The target is the bacterial large ribosomal subunit protein uL23.

Target sequence: MNLYDVIKKPLITEKTTIEKDSKNVVSFEVDRDANKIEIKEAVEKLFKVEVAEVNTVNVAGKVKRFGRHYGKRSNWKKAYVTLKEGSSVDFFEI

Starting binder: PSEAERKEARKIMKAGAKKQAKRKKEFVKLIKKNGLSKSVLADVLLIFALMKSMLMKPDIKDPEEAKREVAWVNRWADSFEEQAKALIAAQ

Structure prediction before any mutation:
């Protein structure tokens, strides 16, 4: 699968409690047919980072009707990608 | 690809990276001004750093590939901006 087809867009999440200690976690919308291995490889190759963990959740896509039929809206997959410390981008600009 | 095409591709990638660096600064200011959480700020910084890493790749040799990369990153940044503004509005 093409790397640019695997990772579709970043997602911002409001992390309130448990995730505050999950540093270097980035959320993405990914191709629904992408598995954790493909997502890990895509992130590592596209962004030149090392990935420690990938967790995925399947999310029902937005449904649009095209006349009398359910349209071509696909479900989508959300990925929570944990980057390895030291391989992540430097935050010194904060 | 020709020598001229490789030079054009590098110029396209550099221009894209410069644009995203400006957007990053604006977003960081916006997030801090509106008091969004440390987690949101961390997400902003990580995502822009990933986009910078992508646009700084030395192996882009083709202006068409460079244009696709910049376009992809621009769509990424646009989506991210929309999400950030929605979080601010929800406060």

All structures and effects here come from computational predictions, not from measurements.

Round 1. What does the binder swap S53K do in helix 2?

Result: It is predicted to be tolerated, and the baseline stays. Lysine still touches target F47, reaches K48 and V49, and forms a salt bridge with D90. Losing serine's hydrogen bond to the F47 backbone may offset these gains.

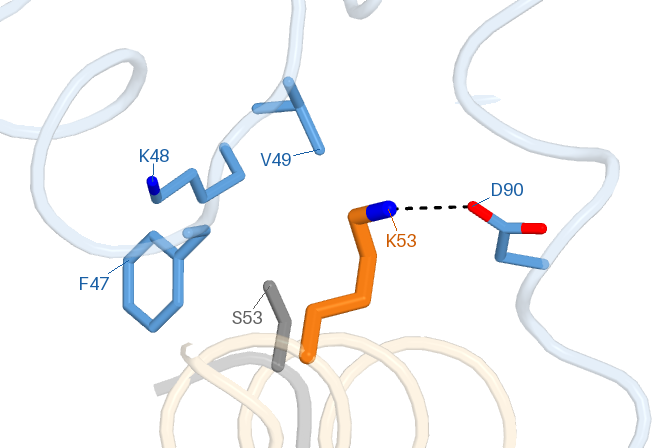
S53K beside target F47, K48, V49 and D90, with the old side chain gray, the new one orange and target residues blue. The close-ups each come from a single predicted structure, whose polar contacts are dashed; the text goes by what most predictions agree on, which may be fewer bonds.

Round 2. How does A42L fare in the same helix?

Result: The predicted effect is neutral, so alanine remains. Neither side chain makes steady contact with the target, which probably explains the indifference.

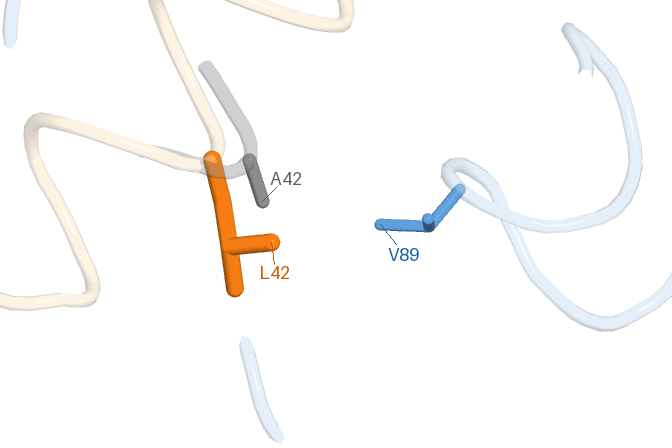
A42L with target V89.

Round 3. What follows from L50V in helix 2?

Result: Predicted affinity decreases, and leucine stays. Leucine rests against target V26 and F47, whereas valine reaches only F47. The shorter side chain probably underfills this hydrophobic patch.

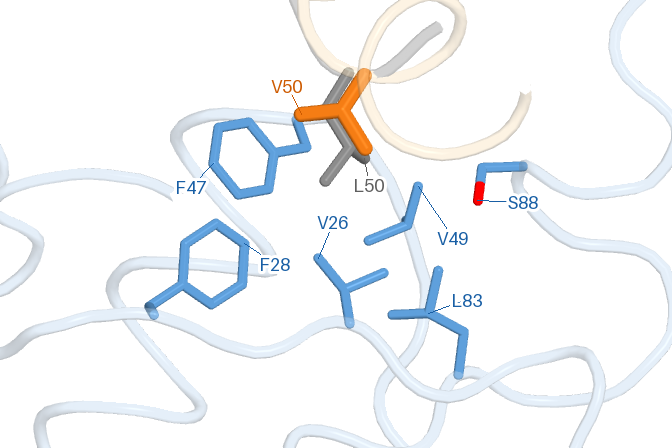
L50V among target V26, F28, F47 and V49.

Round 4. What about F80I in helix 3?

Result: The swap is predicted to improve binding and joins the baseline. Phenylalanine touches target P10 and I12, while isoleucine here keeps only P10. However, binder V40 gains contact with target E14, and binder V44 with target I12, suggesting that removing the ring lets helix 2 settle closer.

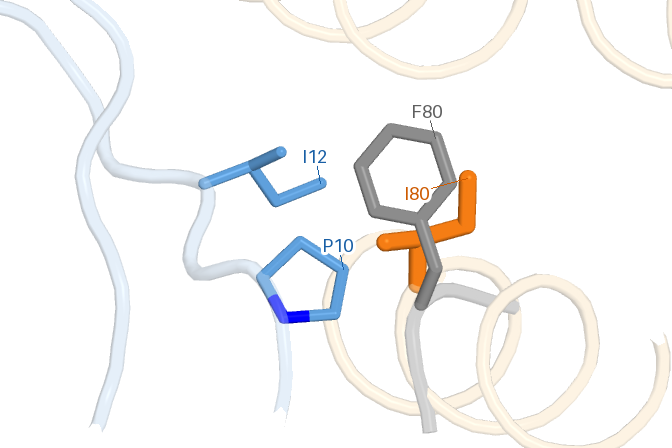
F80I beside target P10 and I12.

Round 5. How does A84I, one turn further along, compare?

Result: The predicted effect is positive, and the swap is carried forward. Both side chains only graze target I12. Elsewhere, contacts come and go: binder S53 meets target F91, for example, while binder L87 leaves target I12. These shifts offer no clear explanation.

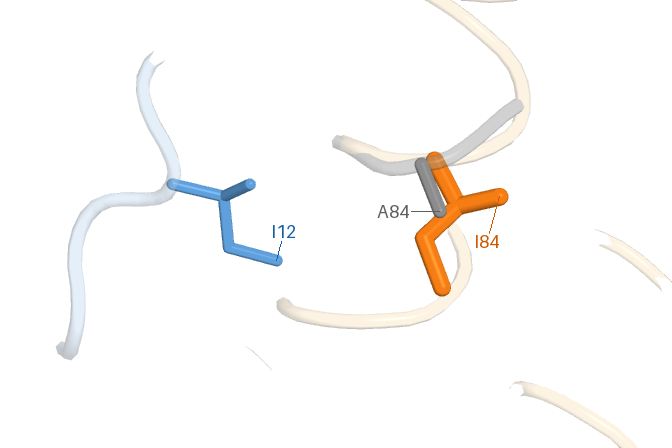
A84I near target I12.

Round 6. What happens with K57T, in the loop after helix 2?

Result: Predicted affinity holds about level, and lysine is retained. Either residue touches target K48. A new salt bridge from binder D59 to that lysine brings no evident net benefit.

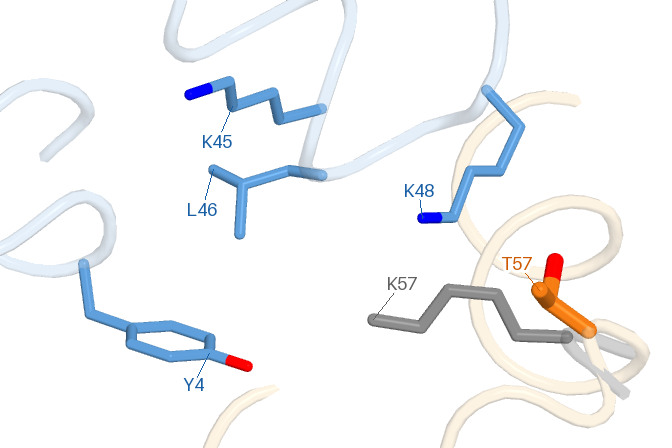
K57T with target Y4, K45, L46 and K48.

Round 7. What does S39R do early in helix 2?

Result: It is predicted to be tolerated but is not adopted. Serine only brushes target T13, E14 and K15. Arginine lies against E14 and hydrogen-bonds to target S22, though the cost of ordering a flexible side chain may cancel the gain.

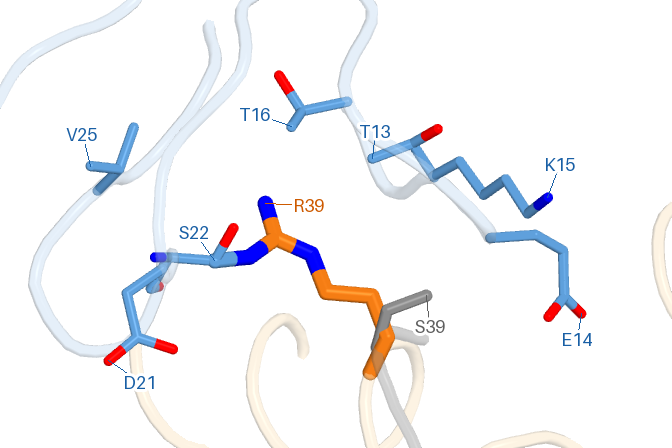
S39R near target T13, E14, K15 and S22.

Round 8. How does W76Q play out in helix 3?

Result: The swap is predicted to boost binding and enters the baseline. Tryptophan covers target I7, K9, P10, F28 and F47, and glutamine keeps only P10. Amid other shifts, binder L50 reaches target V49, binder M54 meets target L46, and binder D59 pairs with target K48. The bulky ring may have hindered the fit elsewhere despite its own broad contact.

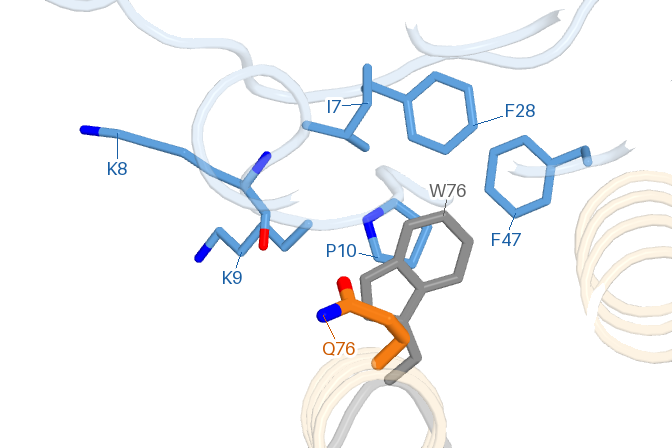
W76Q among target I7, K9, P10, F28 and F47.

Round 9. And W72I, one turn earlier?

Result: Predicted affinity decreases sharply, so this tryptophan stays. It nestles against target Y4, I7, L46 and F47 and hydrogen-bonds to the Y4 backbone. Isoleucine touches only Y4 and has no side-chain donor, so both lost surface and the lost bond probably contribute.

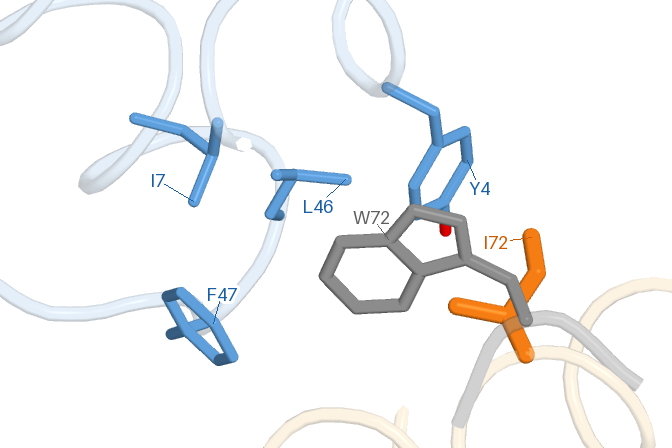
W72I beside target Y4, I7, L46 and F47.

Round 10. What is the effect of L50Y in helix 2?

Result: It is predicted to be severely damaging and is dropped. Tyrosine keeps leucine's contacts with target V26, F47, V49 and V89 and adds target L83. Other contacts disappear, including the hydrogen bond from binder S37 to target E14. Together with L50V, this suggests a site sized for leucine, where a large ring with a polar tip disturbs the wider fit.

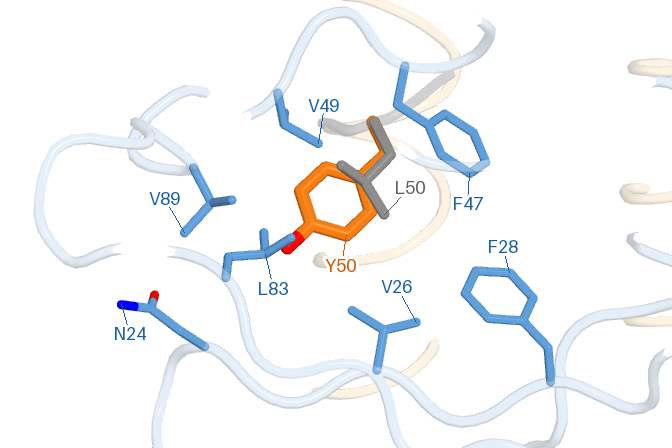
L50Y among target V26, F47, V49, L83 and V89.

Round 11. How does V40H fare near the start of helix 2?

Result: Predicted binding is essentially unchanged, and valine remains. Valine touches target I12 and E14. Histidine keeps the I12 contact and hydrogen-bonds to E14, apparently an even trade.

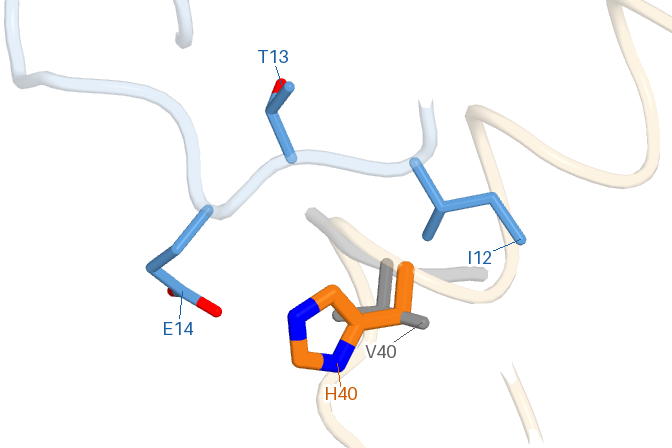
V40H with target I12, T13 and E14.

Round 12. What about M56E at the other end of that helix?

Result: The predicted effect is neutral, leaving the baseline as it is. Neither methionine nor glutamate steadily engages the target, so the added charge probably has little to act on.

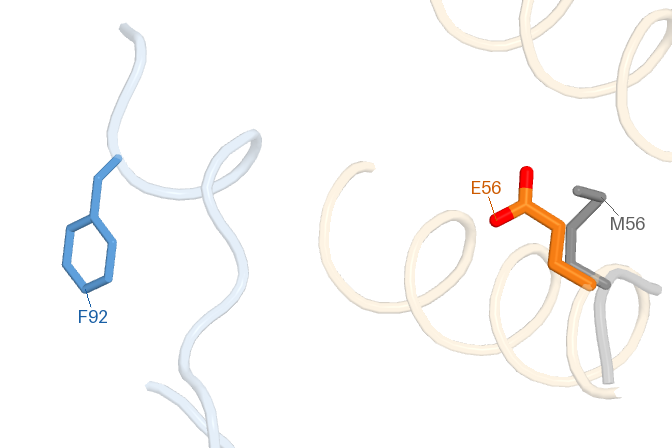
M56E with target F92.

Round 13. What comes of Q83L in helix 3?

Result: The swap is predicted to impair binding and is set aside. Glutamine hydrogen-bonds to the backbone of target P10 and I12. Leucine instead leans on target L11 and I12, and binder I80 loses its I12 contact. Nonpolar packing seems a poor substitute for satisfying these backbone groups.

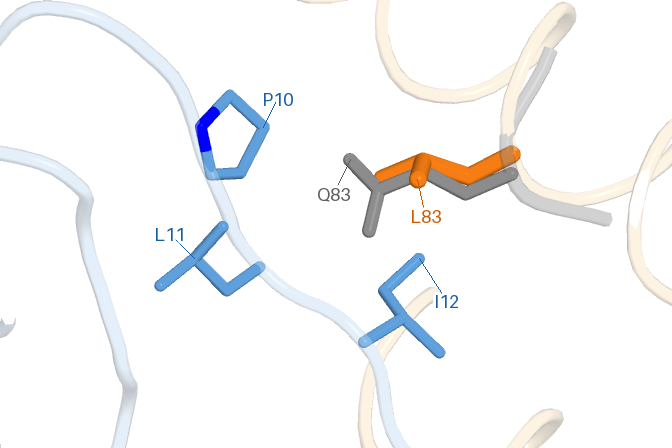
Q83L beside target P10, L11 and I12.

Round 14. How does V40N compare in helix 2?

Result: It is predicted to be tolerated, and the baseline keeps valine. Asparagine exchanges packing against target I12 and E14 for a hydrogen bond to the T13 backbone. That bond may compensate for losses here and elsewhere, including the bond from binder S37 to target E14.

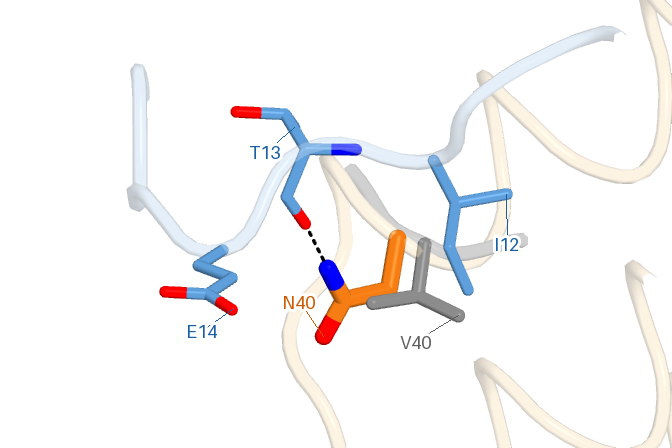
V40N near target I12, T13 and E14.

Round 15. What does V40F do at the same position?

Result: The predicted effect is negative, so valine stays. Phenylalanine holds target I12 but loses E14, and binder D43 no longer bonds to the target T13 backbone. Since histidine and asparagine are tolerated, the trouble may be a larger, wholly nonpolar ring crowding this loop.

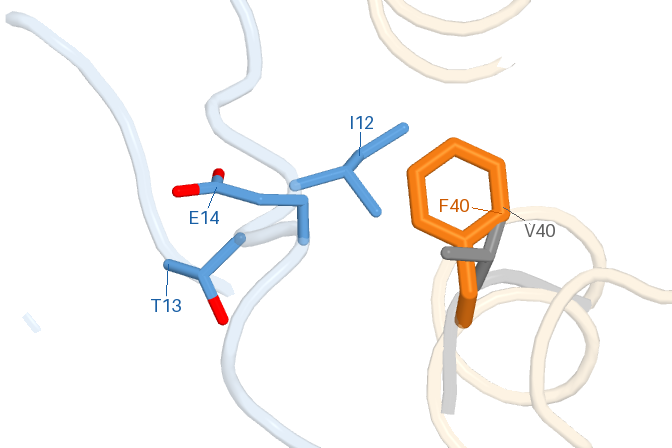
V40F beside target I12, T13 and E14.

Round 16. What happens with Q83R in helix 3?

Result: It is predicted to diminish binding, and glutamine is retained. Arginine preserves the backbone hydrogen bond to target I12 but not the one to P10, and binder W72 loses its bond to target Y4. As with leucine, the likely shortcoming is the missing amide, which can both donate and accept hydrogen bonds.

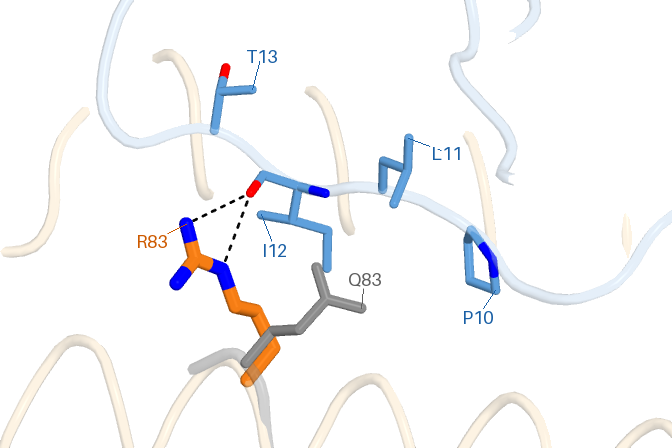
Q83R with target P10, L11, I12 and T13.

Round 17. How does D43W fare in helix 2?

Result: The predicted effect is strongly negative, and aspartate stays. Aspartate touches target I12 and hydrogen-bonds to the T13 backbone. Tryptophan spreads over target P10, L11, I12, V26 and S27 but forfeits that bond, while binder V44 and L46 lose contact with target I12 and N24, respectively. Its bulk probably displaces its neighbours as well as removing a polar anchor.

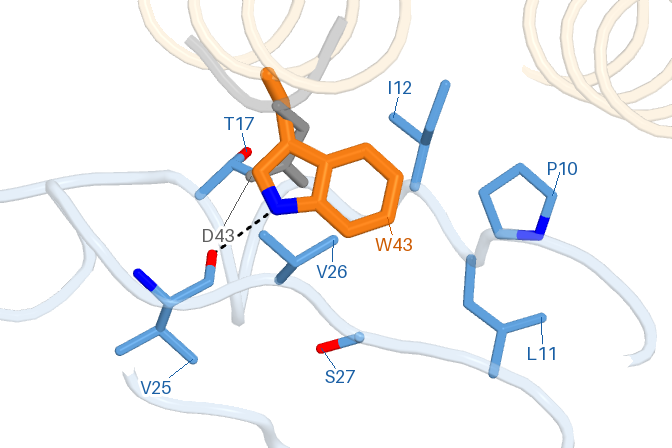
D43W among target P10, L11, I12, V26 and S27.

The highest-ranked variant is F80I + A84I + W76Q, with predicted binding far better than that of the starting binder.

Final binder: PSEAERKEARKIMKAGAKKQAKRKKEFVKLIKKNGLSKSVLADVLLIFALMKSMLMKPDIKDPEEAKREVAWVNRQADSIEEQIKALIAAQ

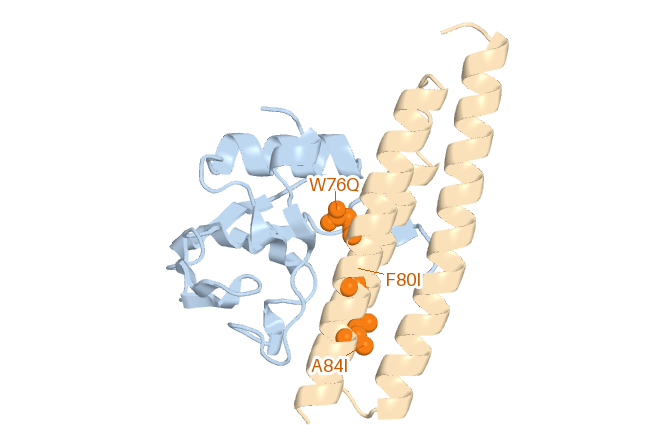
The final complex, with the target pale blue, the binder pale orange and the side chains that differ from the start as orange spheres.

For this target, the predictions favor well-fitted hydrophobic anchors combined with hydrogen bonds to its backbone. The binder's anchors are tryptophan at 72, against target Y4, I7, L46 and F47, and leucine at 50, against target V26, F47, V49 and V89. The backbone partners are binder D43, for target T13, and binder Q83, for target P10 and I12.

Near target P10, the predictions prefer glutamine at binder position 76 and isoleucine at 80 to the original aromatic rings. They also favor isoleucine over alanine at 84, for unclear reasons. Binder positions 39, 42, 53, 56 and 57 accept the swaps tried without clear gain, and 40 takes valine, histidine or asparagine about equally.

The predictions argue against shrinking the binder's W72, making L50 smaller or bulkier, placing phenylalanine at 40, or trading the backbone bonds of D43 and Q83 for more packing.